The surface this binder covered was a patch of helix, strand and loop on a putative Se/S carrier protein-like domain-containing protein from Eubacteriales. We followed a 77-residue minibinder against it, one variant at a time, comparing each with the parent, the best design up to that point. Every structure and every verdict on binding came from computation, not experiment.

Target sequence: MANSENLFVTFYTTAEAMATEEACKSRNIEGKLVPVPRVLSAGCGISWKGNSKDKDITEQALKEDDIEWEEIAIL

Starting binder: GYSARVRVIDKDGNIYKEFELKDYEYSYDNVFYEQGFLLYVKDDEYYSNGEKISKEEAKKALEIFFPGYEVEIEELN

Predicted starting complex, target first:
């Protein structure tokens, strides 16, 4: 099922991760902050977990709110 | 220097887990380390992977690793 794939965004800082949660909530983008999956670069240790179908709108939210991120991956 | 005691509390008020934040080597367990999350106290400041953060940010970060629990941080002398 293609809709079972998860979007993960990793960050360099805890502040970036928390700002991402706020940016997504304000735009009704579904997801939550979770520990970074072991197969990804750890960054600050906290990642955003969302739906793979929301990759473009999530990336746009990060850009609009001037949030830097380390890596975007679909797992 | 200073240390801080973390208590992870379930919804009934029972302590699920308790540990101290000190120097880098003393502030994590295998779960945090293997996930790349390092939280410690150095020179009376909270740090996450080298980034200085607030006590409130430390609390929120810990709650991410303990979903469904409340986290309390008590500074020790």
């Amino acid at each position: 099922m293609a809709n079972s794939e998860n979007l993960f965004v990793t960050f360099y800082t805890t502040a970036e991760a928390m700002a991402t949660e706020e940016a997504c909530k304000s735009r009704n983008i579904e997801g939550k902050l979770v520990p970074v999956p072991r197969v990804l670069s750890a960054g600050c240790g906290i990642s955003w977990k969302g739906n793979s179908k929301d990759k473009d709108i999530t990336e746009q939210a990060l850009k609009e709110d001037d949030i830097e991120w380390e890596e975007i991956a679909i797992l | 220097g200073y240390s801080a005691r973390v208590r992870v509390i379930d919804k009934d008020g029972n302590i699920y887990k308790e540990f101290e934040l000190k120097d880098y080597e003393y502030s994590y367990d295998n779960v945090f380390y293997e996930q790349g999350f390092l939280l410690y106290v150095k020179d009376d400041e909270y740090y996450s992977n080298g980034e200085k953060i607030s006590k409130e940010e430390a609390k929120k970060a810990l709650e991410i690793f303990f979903p469904g629990y409340e986290v309390e941080i008590e500074e020790l002398n």

In the starting model, the binder's helix laid Ile64 against target Leu33, Val34 and Ile46, and Phe65 against Pro35 and Ile46. Its Lys60 rested on target Met18 and formed a salt bridge with Glu21. Elsewhere, binder Phe37 met Ile46, Glu34 paired with Arg38, and Ser48 and Glu51 hydrogen-bonded to Thr14. Mutations always refer to the binder.

## Variant 1

The predicted consequence of Ser48Tyr/Asn49Ile was weakened binding. Strand residue Ser48 had hydrogen-bonded to target Thr14, while loop residue Asn49 had grazed Gly43 and Cys44. The variant could not be placed reliably, so crowding by the larger side chains remained a guess.

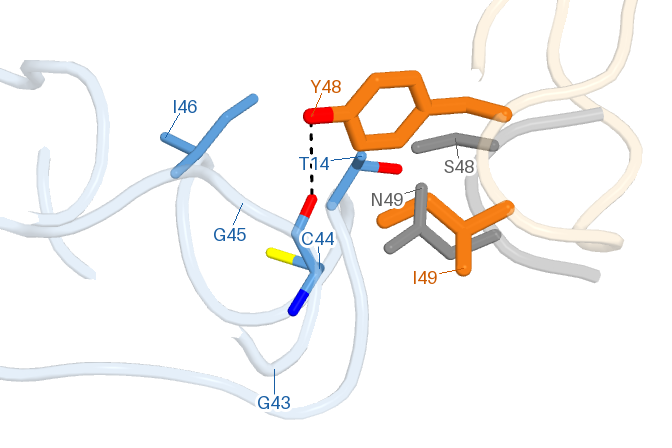
Ser48Tyr/Asn49Ile near target Thr14, Gly43 and Cys44, with old side chains gray, new ones orange and target residues blue. These views use one predicted model apiece and draw its polar contacts as dashes; the discussion ignores those that don't recur across predictions.

## Variant 2

The Gln35Tyr/Glu51Ile/Phe65Leu change hurt predicted binding, and its placement was uncertain. Loop residue Gln35 had scarcely met the target, but Glu51 had hydrogen-bonded to Thr14's backbone, which an isoleucine side chain cannot do. Leucine also offered less surface than Phe65 for covering Pro35 and Ile46.

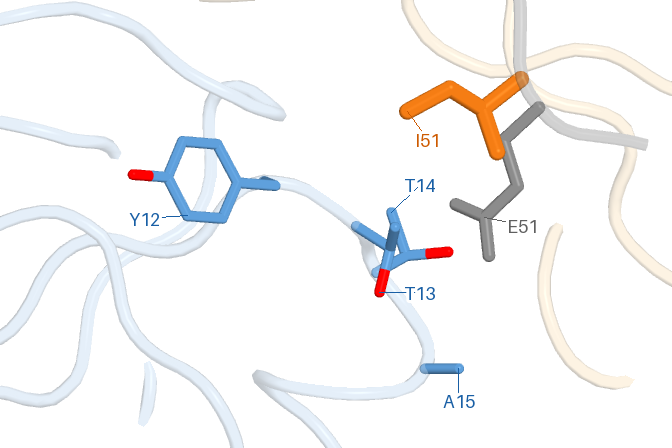
Glu51Ile beside target Thr13, Thr14 and Ala15.

## Variant 3

For Gln35Phe/Lys60Phe/Ile64Leu, the computed effect on binding was unfavorable. Phenylalanine could not reproduce Lys60's salt bridge with target Glu21, and leucine reshaped the side chain facing Leu33, Val34 and Ile46. Without a trustworthy complex, we could not apportion blame.

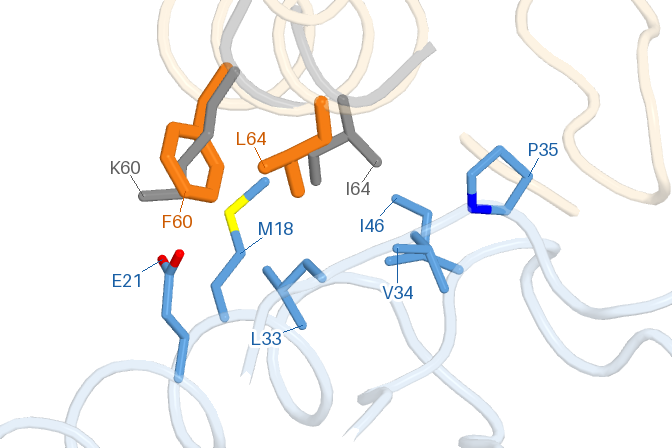
Ile64Leu and Lys60Phe overlaid on the parent's pose, near target Met18, Glu21, Leu33 and Ile46.

## Variant 4

Tyr24Glu/Phe37Tyr/Lys60His greatly strengthened predicted binding and became the parent. On its strand, Tyr37 kept the contact with target Ile46 and added a hydrogen bond to Thr14, something its new hydroxyl allowed. His60 stayed on Met18, exchanging the salt bridge with Glu21 for packing and a hydrogen bond.

Loop position 24 had no lasting target contact either way. Binder Asn49 gained a hydrogen bond to Cys44's backbone, and Glu51 settled against Thr14. No single mutation could claim the credit.

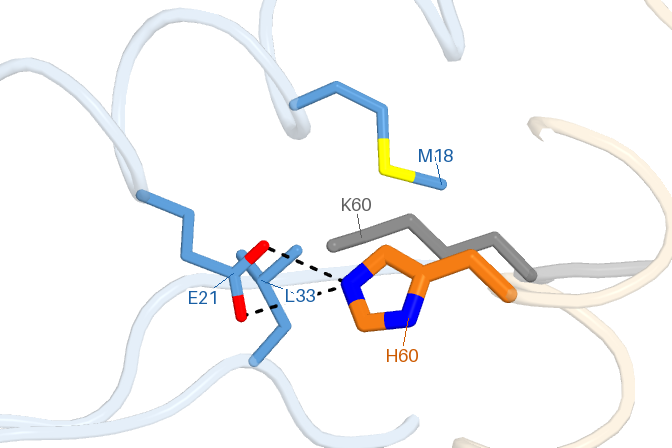
Lys60His with target Met18, Glu21 and Leu33.

## Variant 5

The Ala61Met change badly hurt predicted binding and left no dependable pose. Ala61 had sat on the helix just brushing target Met18 and Ile46. That light contact probably marked a tight space, too small for methionine.

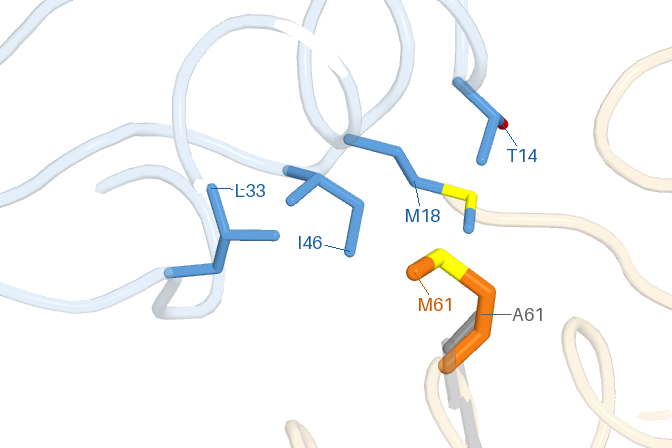
Ala61Met among target Thr14, Met18, Leu33 and Ile46.

## Variant 6

For Glu57Met, the computed effect on binding was strongly favorable, and we carried it forward. The helix glutamate had only skimmed target Ala15 and Met18, whereas methionine lay against both and Thr14. A flexible, nonpolar chain apparently suited those methyl and methylene groups better than a charge did. Binder Tyr37 also gained packing against Thr14, while Ile53 lost it.

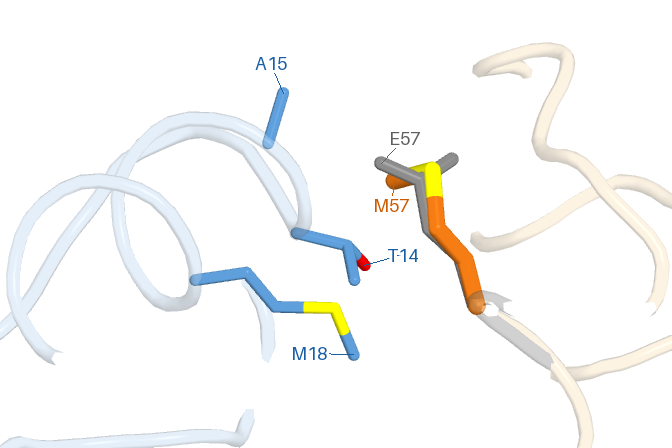
Glu57Met against target Thr14, Ala15 and Met18.

## Variant 7

The predicted consequence of Gln35Gly/Gly50Ala was strengthened binding, making this the new parent. Gln35 had grazed target Pro35, Val36 and Gly45, glycine grazed only Gly45, and position 50 stayed clear of the target. Binder Glu51 gained a hydrogen bond to Thr14, while Ser48 and Asn49 lost theirs to Thr14 and Cys44. The loops may have settled differently, but the contacts did not clearly explain the gain.

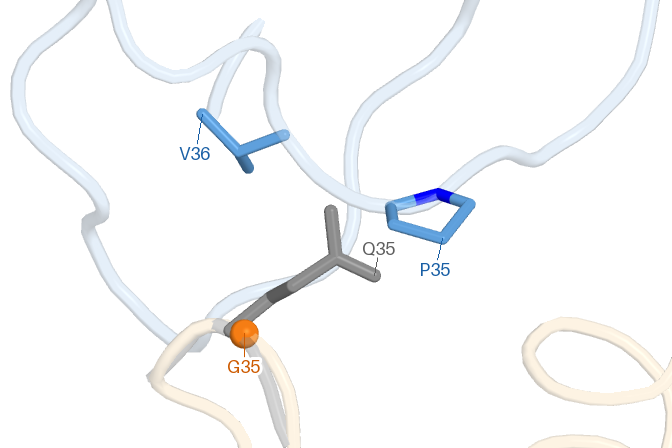
Gln35Gly near target Pro35 and Val36.

## Variant 8

The Met57Asp change hurt modelled binding. Aspartate kept target Met18 but gave up Thr14 and Ala15, and Glu51 lost a hydrogen bond to Thr14. Binder Ile53 regained contact with Thr14, evidently without compensating. As with the original glutamate, an acid seemed a poorer match here.

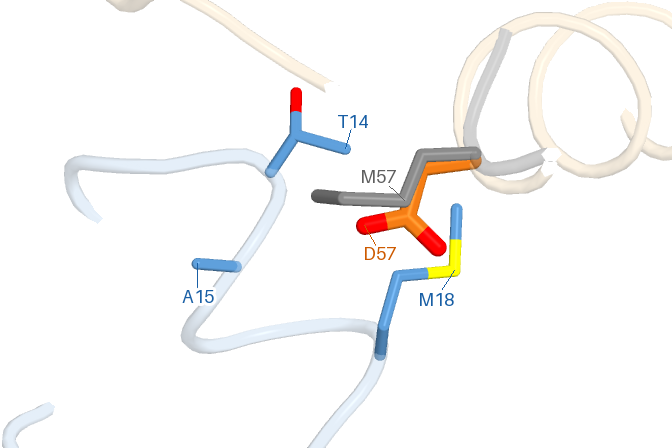
Met57Asp with target Thr14, Ala15 and Met18.

## Variant 9

For Glu51Val/Ala61Phe/Ile64Phe, the predicted effect on binding was strongly unfavorable, with no reliable placement. Valine removed the carboxylate that had hydrogen-bonded to target Thr14 and Ala15. Rings replaced small Ala61 and well-seated Ile64 on the helix, and any of these changes could have contributed.

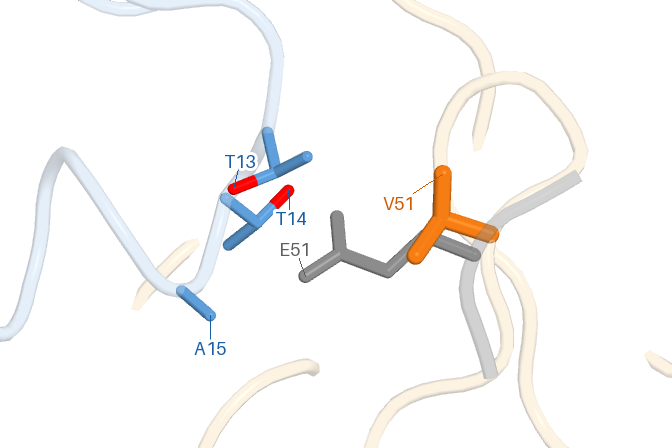
Glu51Val overlaid on the parent's pose, beside target Thr13, Thr14 and Ala15.

## Variant 10

Ile64Ala sharply weakened predicted binding. Isoleucine had spanned target Leu33, Val34, Pro35 and Ile46, while alanine reached only Leu33 and Val34. The shorter side chain presumably left this hydrophobic patch underfilled.

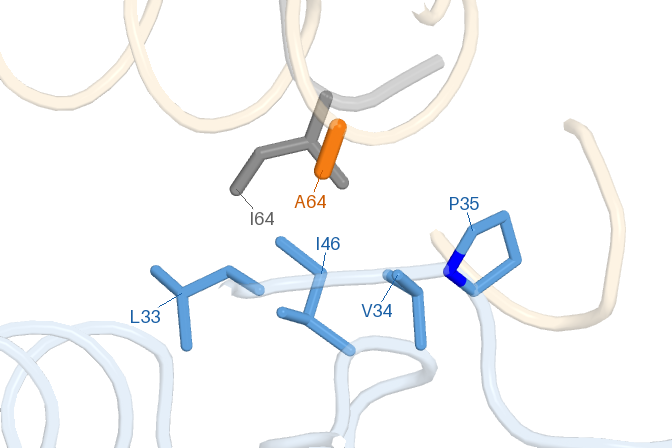
Ile64Ala facing target Leu33, Val34, Pro35 and Ile46.

## Variant 11

The Phe65Gly change severely hurt computed binding. The ring had covered target Pro35 and Ile46, but glycine hardly reached Pro35, and binder Tyr37 lost its packing against Thr14. Besides removing nonpolar surface, glycine may have loosened the helix.

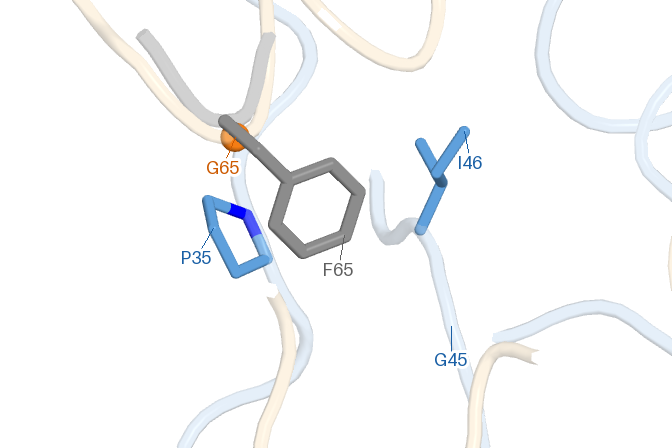
Phe65Gly near target Pro35, Gly45 and Ile46.

## Variant 12

For Glu51Asp/Ile64Leu, the predicted effect on binding was strongly unfavorable. Aspartate, a methylene shorter, kept target Thr13 but lost the hydrogen bonds to Thr14 and Ala15. Leucine, branching further out than isoleucine, held Leu33 and Ile46 but released Val34 and Pro35. Binder Ser48 recovered its bond to Thr14. Length and shape seemed to matter, although we could not separate the two mutations.

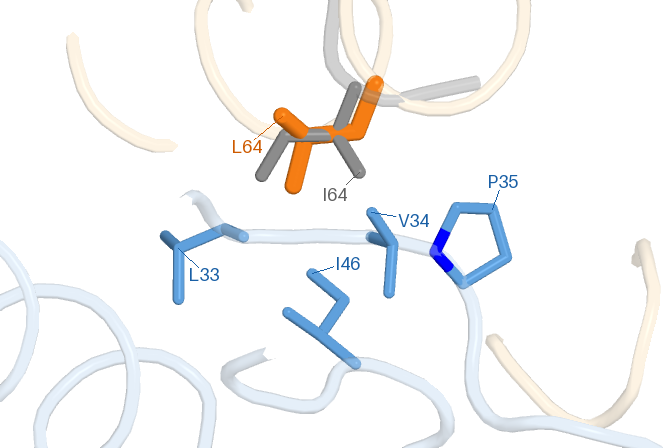
Ile64Leu against target Leu33, Val34, Pro35 and Ile46.

## Variant 13

The predicted consequence of Tyr37Phe/Ser48Ala was roughly preserved binding, and the parent stayed. Phenylalanine kept target Ile46 but lost Gly45 and Thr14, hydrogen bond included. Position 48 only skimmed Thr14 either way. Binder Glu51 lost a bond to Thr14, while Asn49 regained one to Cys44's backbone. Tyr37's hydroxyl thus looked dispensable, at least alongside Ala48.

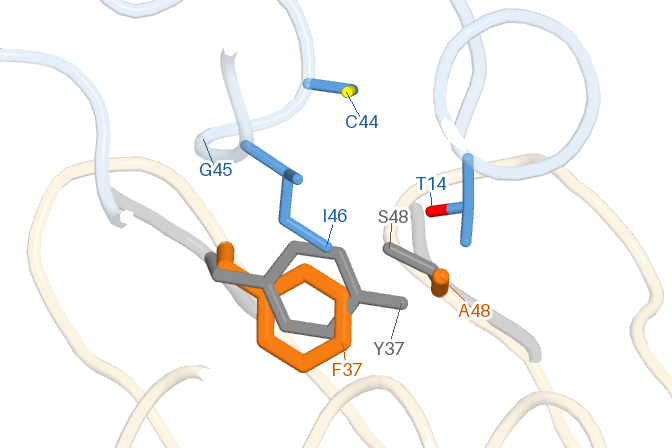
Tyr37Phe/Ser48Ala near target Thr14, Cys44, Gly45 and Ile46.

## Variant 14

The Glu51Thr change hurt predicted binding. Glutamate had rested on target Thr13 and Thr14, hydrogen-bonding to Thr14 and the backbones of Thr14 and Ala15. Threonine, probably too short, merely brushed Thr13. Binder Ser48 and Asn49 regained their hydrogen bonds, but Tyr37 and His60 lost packing against Thr14 and Glu21, respectively.

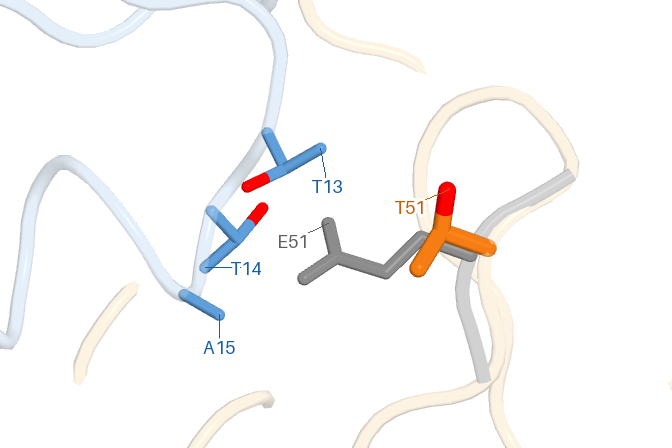
Glu51Thr beside target Thr13, Thr14 and Ala15.

## Variant 15

For Glu51Asn/Ala61Pro, the computed effect on binding was strongly unfavorable, and the pose was unresolved. Asparagine lacked the reach and charge that glutamate had brought to target Thr14 and Ala15. Proline, which cannot donate a backbone hydrogen bond, may also have distorted the helix opposite Met18 and Ile46.

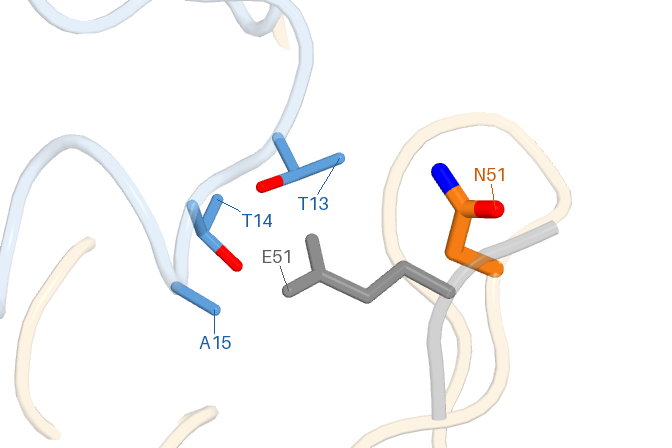
Glu51Asn with target Thr13, Thr14 and Ala15.

## Variant 16

Met57Pro greatly weakened predicted binding. Where methionine had covered target Thr14, Ala15 and Met18, proline only grazed Met18, and the binder shifted position. Being nonpolar was apparently not enough without reach, and proline may also have strained the helix.

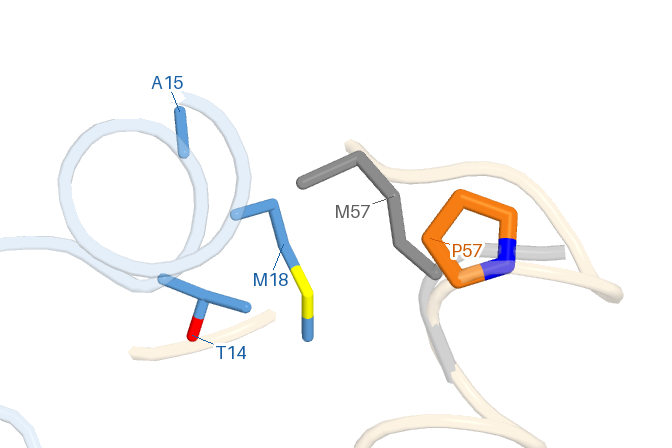
Met57Pro near target Thr14, Ala15 and Met18.

## Variant 17

The Gly35Tyr/Tyr37Met/Glu51Leu change badly hurt modelled binding. Tyr35 gained packing against target Pro35, and Met37 lay on Cys44 and Ile46 but gave up Thr14 and Gly45. Leu51 kept only Thr13. Although binder Ser48 bonded to Thr14 again, the new contacts apparently could not replace the lost ones.

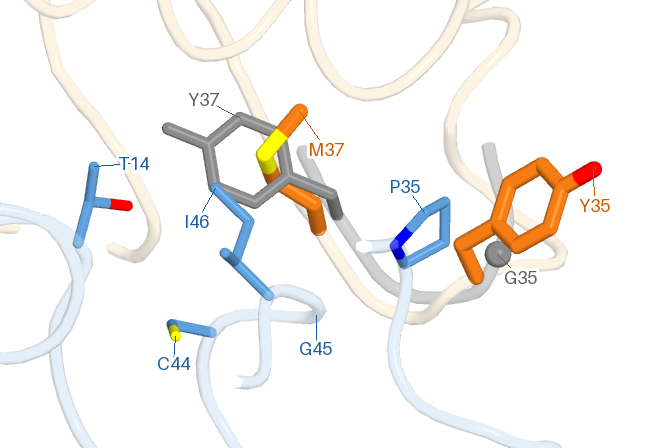
Tyr37Met and Gly35Tyr near target Thr14, Pro35, Cys44 and Ile46.

## Variant 18

For Glu51Gly, the predicted effect on binding was strongly unfavorable. Glycine kept no steady hold on target Thr13, Thr14 or Ala15, though binder Ala50 now met Thr13. Made alone, this mutation supported the idea that glutamate's side chain anchored the loop, plausibly by accepting hydrogen bonds from backbone amides at the start of the target helix.

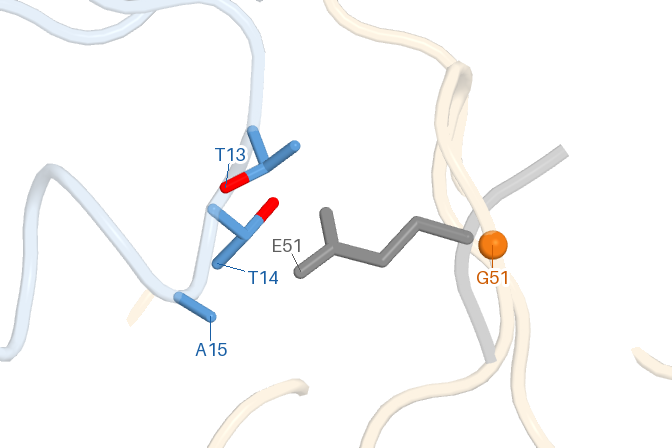
Glu51Gly beside target Thr13, Thr14 and Ala15.

## Variant 19

The predicted consequence of Asn49Ile was greatly weakened binding. Asparagine had just brushed target Cys44, whereas isoleucine formed a backbone-to-backbone hydrogen bond with Gly43 in a shifted pose. Binder Phe65 gained Gly45, but Tyr37 lost both Gly45 and Thr14. The new bond seemed to come at the expense of the wider fit.

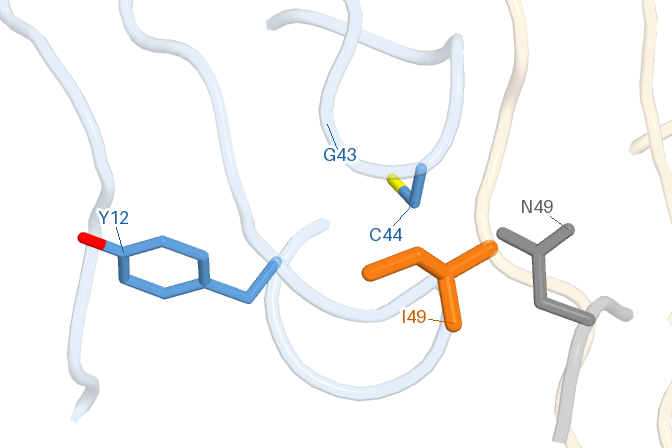
Asn49Ile near target Tyr12, Gly43 and Cys44.

## What this target wanted

The best design was variant 7, carrying Tyr24Glu/Gln35Gly/Phe37Tyr/Gly50Ala/Glu57Met/Lys60His. Its interface was modelled with confidence, and it was predicted to bind far better than the starting design.

Final binder: GYSARVRVIDKDGNIYKEFELKDEEYSYDNVFYEGGYLLYVKDDEYYSNAEKISKEMAKHALEIFFPGYEVEIEELN

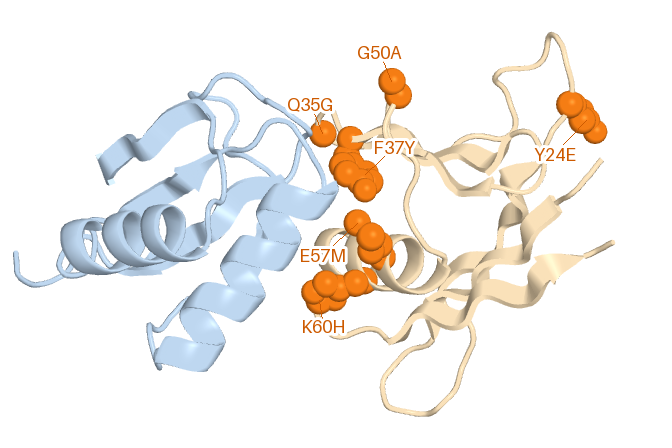
The whole final complex, with the target pale blue, the binder pale orange and side chains differing from the start as orange spheres.

The predictions favored a closely fitted, nonpolar helix face: a long, flexible methionine at 57 over target Thr14, Ala15 and Met18, isoleucine at 64 across Leu33, Val34, Pro35 and Ile46, and phenylalanine at 65 over Pro35 and Ile46. Beside that face, they favored glutamate at 51, with the reach to hydrogen-bond to Thr14 and Ala15. An aromatic ring at 37 covered Ile46, with no clear need for a hydroxyl. His60 suited Met18 and Glu21, although its contribution was never isolated.

The predictions argued against shortening 51 or making it nonpolar, stripping back 64 or 65, and placing an acid or proline at 57. They also disfavored bulk at 61 and isoleucine at 49, positions where light contact had not meant there was room to fill.